Biochemist: What surface does this nanobody cover? Its target is the Ssb-like OB fold domain-containing single-stranded DNA binding protein of a Candidatus Bathyarchaeota archaeon.

The target sequence: MPRRLPERKRFNRSSKRKRSFKPVKMFFPRVPYSKPKPTLGEVKSFLRIADLNVGMKSVSVKAKVVEVSEPREVFSRFSNRLNRVATAVVEDESGRINLSLWNEQIDKVKVNDTVQINNGYVTEFRGIKHLNIGRYGTLEVLK

The starting nanobody: DVQLQASGGGSVQAGGSLRLSCVASQNLSSNWLMGWYRQVPGSQRERVALIYNDNTIYAGSVEGRFTISRDNAKNSIYLQMNNLKPEDSAVYYCRAFNDREYWGQGTQVTVSS

Structure prediction before any mutation:
């Protein structure tokens, strides 16, 4: 993944014309026991929340936090530890989506913050879409 | 600005196949969200298939019958539509999104029973 910056260039007034008819992080053999970081760069194209669909991976979203639930504790037999989980609702100009926050992520986020998720993924829980950060994603709080 | 040209529509009998093509005026990388939407008169445009990075997403009504693909060397996406049904009849539009939204002109698909 080069740096890059995907900006580029832009160029379009297409919305008025085209309705009528008729596009730079790594995975590696890891250094043992270190957490992989997203490769290179923070220059990203963000998707609109309305375009997020279950099964998408490597998504980047910038959105405002409008709600954060009370944290609850969840014991994982798999990891043999207590985890904390909370659900935020985040919004952009296109809509809202739930954002799952785990452990220390919960403490970083407050209502009215702008957050940026990089390399997230979208799942469904009981018919409701959730944006997830996961092991390989990042959460930034932008001021 | 990006221009998209959709083609490949036509008339077929139920059970037939068509392949739609959408060519972009410039090279689009895999991190562009691209896809196919369709619209019948009087209805909202509905999502048919999306491709984003290595992920493909399909509407439930077309899953297993339609396949979206991308050829970056040709600046194109395709929709292979197999086992077509009359309810697949619509105008099909391609879309590309990266910070801004771009739509192609529609191409008509008509499936007769």

Structural biologist: Mostly loops, with short stretches of helix and strand, where hydrophobic side chains lie beside charged ones. All the structures and effects on binding here are computed, not measured. Numbering is sequential along each chain, with no antibody scheme.

Biochemist: Is the interaction likely to be reinforced by the nanobody edits L28W/W32Y/N55W?

Structural biologist: No, likely badly undermined, so the start remains the running best. In CDR2, N55 originally lies against target K57 and hydrogen-bonds to its backbone, while L28 and W32 in CDR1 have no stable partner. The candidate cannot be placed reliably on the target, and no single edit can be blamed.

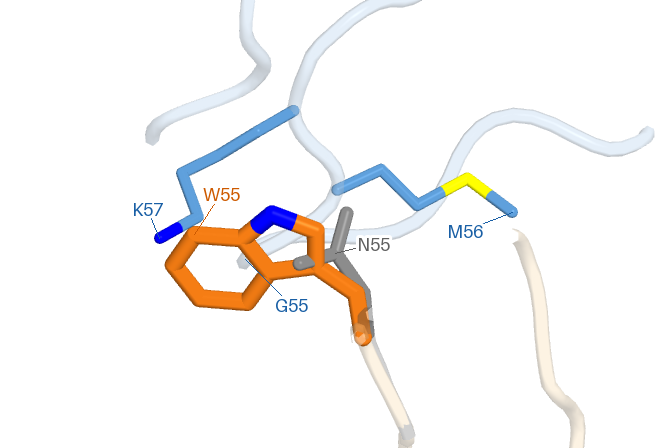
N55W beside target G55, M56 and K57, overlaid on the earlier pose, with the old side chain gray, the new one orange and target residues blue. Dashes in these pictures mark polar contacts in a single prediction; only those that persist from model to model count as bonds in the text.

Biochemist: Is the L33H variant predicted to bind more strongly?

Structural biologist: No, it appears to bind far more weakly. L33 in CDR1 rests against target D51, and with histidine no dependable binding mode emerges. This spot may tolerate a polar ring poorly.

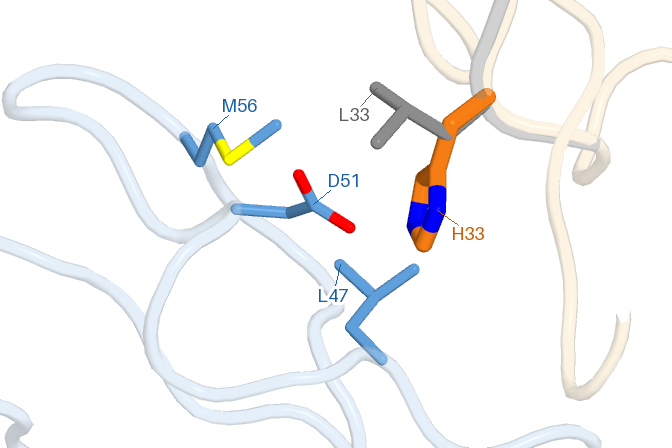
L33H overlaid on the earlier pose, near target L47, D51 and M56.

Biochemist: True or false: N31F/N98V/R100I makes it a weaker binder.

Structural biologist: True, it is predicted to weaken. N98 in CDR3 hydrogen-bonds to target S45, which valine does through its backbone. Binder positions 31 and 100 make no lasting contact before or after. The nanobody shifts, its Y52 gaining target S58 and its I57 losing target G55, but none of this clearly explains the decline.

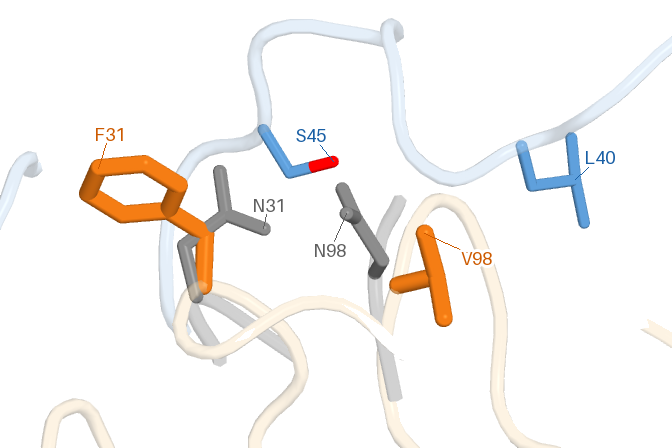
N98V and N31F in the new pose, with target L40 and S45.

Biochemist: Is N27Q likely to reinforce the interaction?

Structural biologist: No, it likely leaves it as is. This CDR1 position goes from having no regular partner to a backbone-to-backbone hydrogen bond with target L40 as the pose moves. That brings no evident benefit, so N27 stays.

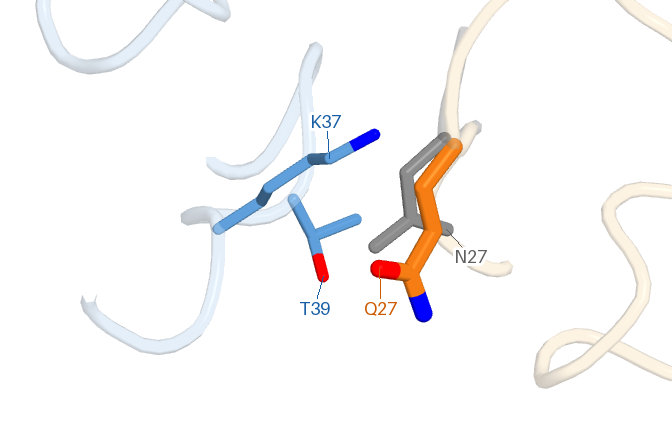
N27Q in the new pose, with target K37 and T39.

Biochemist: Is the W32L variant predicted to bind more strongly?

Structural biologist: Yes, it appears to, and it becomes the running best. The tryptophan has no settled contact, whereas leucine nestles against target L40 and G41. The nanobody repositions, bringing its Q26 onto target P38, its S29 onto target G41 and its Y102 onto target L40, although its I57 leaves target G55. The smaller hydrophobic side chain plausibly lets CDR1 settle along this loop.

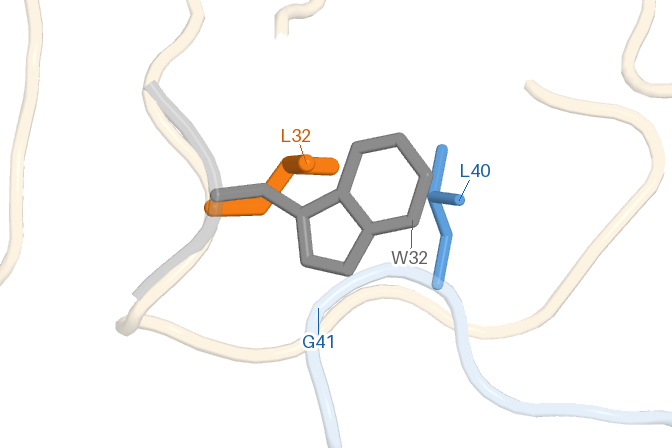
W32L in the new pose, with target L40 and G41.

Biochemist: True or false: adding F97Y weakens binding.

Structural biologist: False; predicted binding barely shifts, and the edit is dropped. F97 in CDR3 leans on target R48. Tyrosine does the same and also reaches target L47, so either aromatic ring seems to serve.

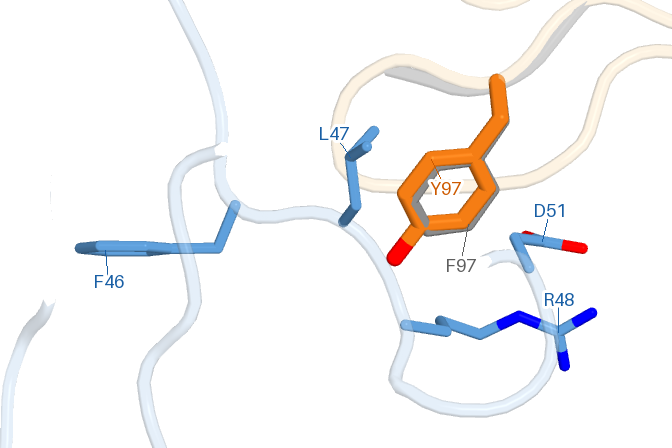
F97Y in the new pose, with target F46, L47, R48 and D51.

Biochemist: Is the interaction likely to be reinforced by L32W/T56K/F97G?

Structural biologist: No, likely severely undermined. Tryptophan only grazes target G41, giving up leucine's fit against target L40, and glycine loses the ring's contact with target R48. Binder position 56, in CDR2, is unengaged either way. The pose changes, and binder Q26 and N27 lose their contacts at target K37 and P38. Both the CDR1 and CDR3 losses could contribute.

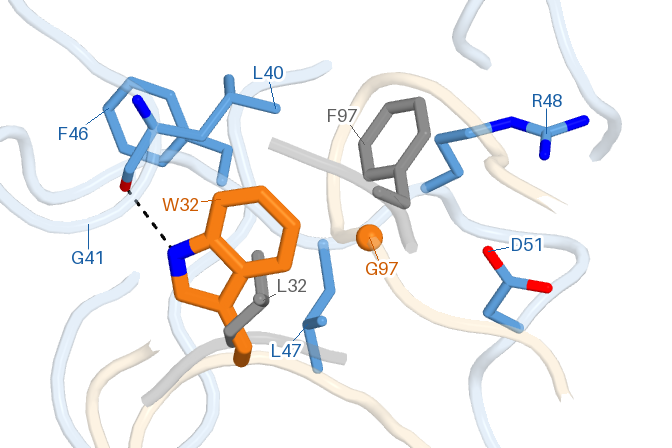
L32W and F97G with target L40, G41, L47 and R48.

Biochemist: Is the L28W/L32M/L50Y candidate predicted to bind more strongly?

Structural biologist: No, it appears to bind much more weakly. Two marginal leucines give way to fuller contacts: binder W28 meets target L40, and Y50 in CDR2 lies on target M56 and hydrogen-bonds to the backbone of target D51. But methionine keeps target L40 without G41, and in the altered pose binder Q26 and N27 again let go of the target's K37–P38 stretch. The added bulk may displace more useful contacts than it creates.

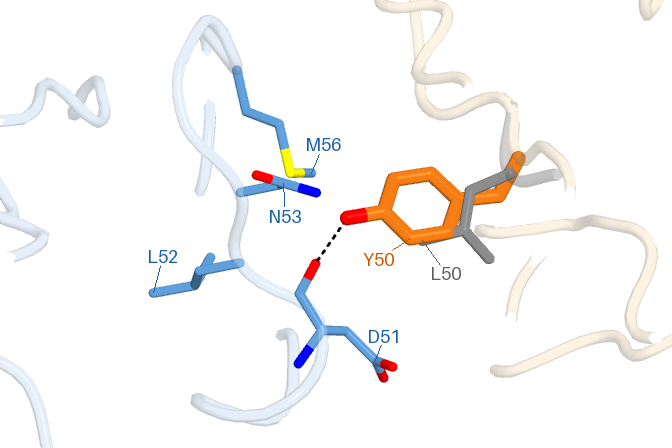
L50Y with target D51, L52, N53 and M56.

Biochemist: True or false: L33D makes it a weaker binder.

Structural biologist: True, far weaker in the prediction, with no trustworthy pose. Leucine's neighbour is target D51, so aspartate could bring charge repulsion. Since histidine also fares badly, the likelier shared cause is the loss of a nonpolar side chain.

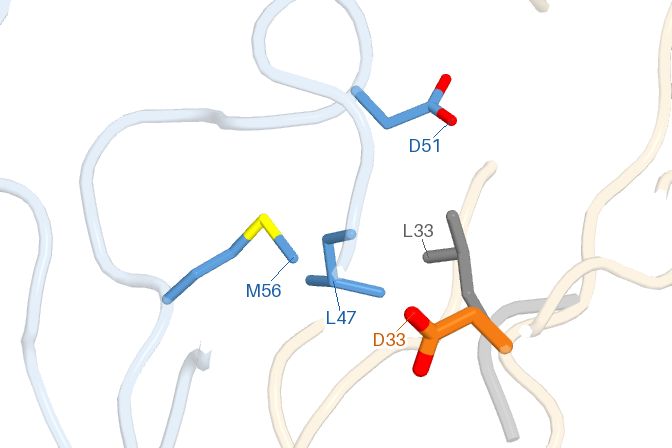
L33D overlaid on the earlier pose, near target L47, D51 and M56.

Biochemist: Is Q26W/Y52H/N53G likely to reinforce the interaction?

Structural biologist: Yes, it is likely reinforced, and these edits join W32L in the running best. In CDR1, glutamine touches target P38, while tryptophan spans target P38 and L40, a nonpolar surface suited to a broad ring. In CDR2, histidine retains tyrosine's packing with target L47, M56 and V59 but loses the contact and backbone hydrogen bond with target S58. Glycine removes binder N53's faint brush with target K57 and S58. The tryptophan is a tempting explanation, but its contribution is not isolated.

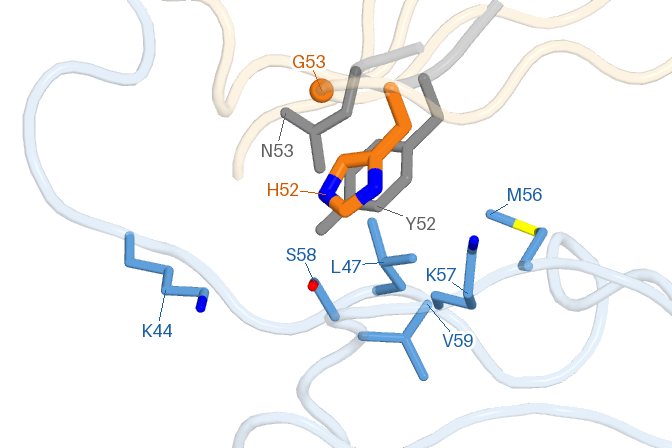
Y52H and N53G with target L47, M56, K57, S58 and V59.

Biochemist: Is L28Q/R95M/Y102V predicted to strengthen binding?

Structural biologist: No, binding appears far weaker. R95 in CDR3 forms a salt bridge with target D51, despite lying near the positive target R48, and neutral methionine engages neither. Valine scarcely reaches target L40, where tyrosine packs, and glutamine loses leucine's light touch on target T39 and L40. Binder W26 and N27 also lose their hold at target K37 and P38, so the salt bridge is only one suspect.

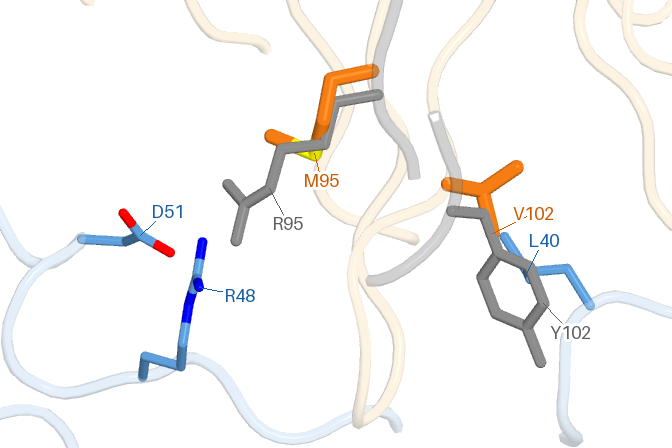
R95M and Y102V with target L40, R48 and D51.

Biochemist: True or false: N55I weakens binding.

Structural biologist: True, it is expected to become much weaker. Asparagine sits against target M56 and K57 and hydrogen-bonds to the latter's backbone. Isoleucine, whose side chain cannot make that bond, touches target G55 instead. Binder I57 loses target M56, and target L47 trades binder H52 for binder L33 and F97. I infer that the small polar side chain helps anchor CDR2.

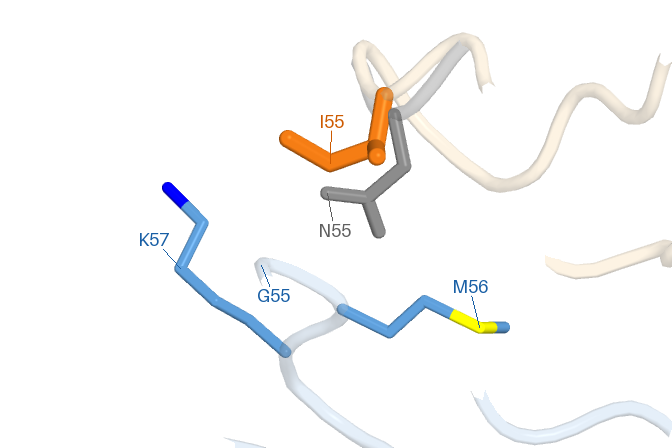
N55I in the new pose, with target G55, M56 and K57.

Biochemist: Is the interaction likely to be reinforced by L50I?

Structural biologist: No, likely left as is, so L50 stays. Either isomer merely skims target D51 and N53, and a new contact between binder L33 and target L47 makes no apparent difference.

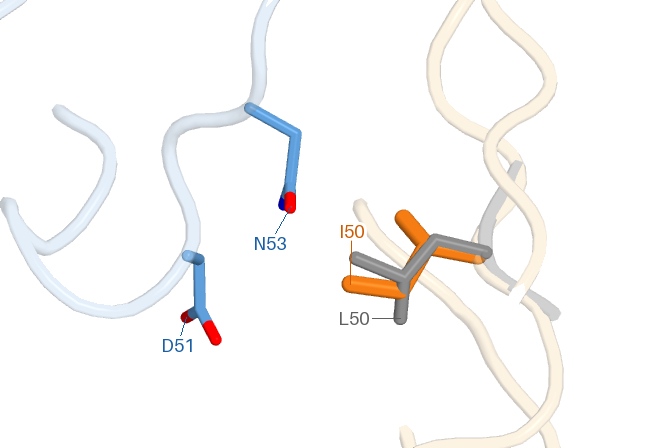
L50I with target D51 and N53.

Biochemist: Is the W26Q/H52Y/F97G candidate predicted to bind more strongly?

Structural biologist: No, it appears to bind more weakly. Glutamine only brushes the target loop that tryptophan covers, tyrosine holds target L47 and V59 but not M56, and glycine abandons target R48. The pose adjusts, with binder N98 moving from target L40 to L47. Both candidates containing F97G decline, which suggests the ring matters, though each carries other edits.

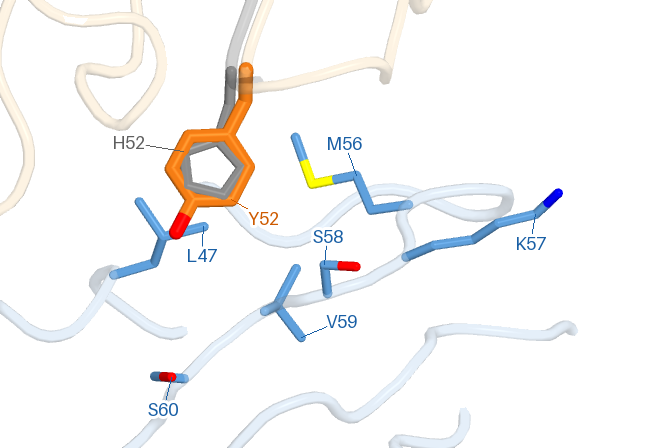
H52Y with target L47, M56, S58 and V59.

Biochemist: True or false: N31W/L32V/R95W makes it a weaker binder.

Structural biologist: True, modelled binding weakens. Binder W31 stays peripheral, like the asparagine before it. The shorter valine keeps target L40 but loses G41, and binder W95 hardly meets target R48 or D51, forfeiting the salt bridge. The shifted pose adds packing, including binder L28 on target L40, but apparently too little to compensate.

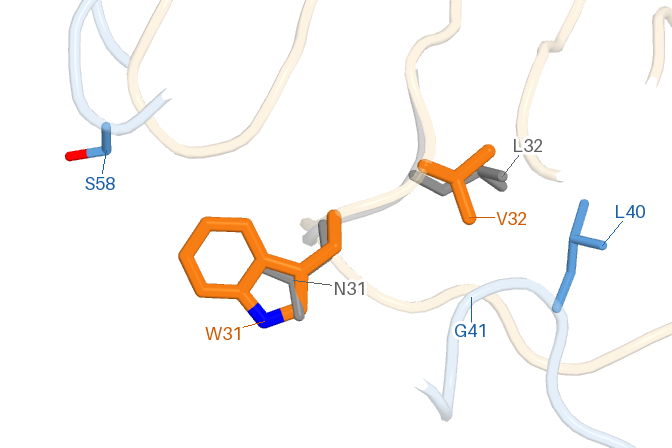
L32V and N31W in the new pose, with target L40, G41 and S58.

Biochemist: Which design is best overall?

Structural biologist: The one carrying Q26W/W32L/Y52H/N53G. It has a confidently modelled interface and is predicted to bind far better than the start.

Its sequence: DVQLQASGGGSVQAGGSLRLSCVASWNLSSNLLMGWYRQVPGSQRERVALIHGDNTIYAGSVEGRFTISRDNAKNSIYLQMNNLKPEDSAVYYCRAFNDREYWGQGTQVTVSS

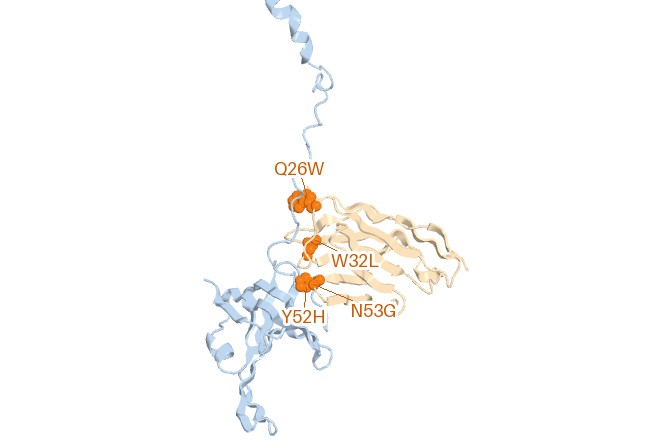
The whole final complex, with the target pale blue, the binder pale orange and the side chains that differ from the start as orange spheres.

Biochemist: So what does this target want from a binder?

Structural biologist: The predictions favor a close fit along the target loop from K37 to G41. On the binder, that means leucine at 32, the only edit to help on its own, aromatics at 26 and 102 around target L40, and hydrogen bonds from N27 and S29 to the loop's backbone.

Facing target R48 and D51, they favor a binder with nonpolar L33, an aromatic at 97 and complementary charges, its R95 pairing with target D51 and its E101 with target R48. The support for R95 comes from combined edits, and that for E101 from the structure alone. In CDR2, they favor a ring at 52 against target L47, M56 and V59, and asparagine at 55 to bond with the backbone of target K57.

They argue against histidine or aspartate at binder position 33, tryptophan at 32 and isoleucine at 55. Less certainly, they disfavor removing the ring at 97, or adding bulk that gains local contacts while loosening CDR1 from the target loop.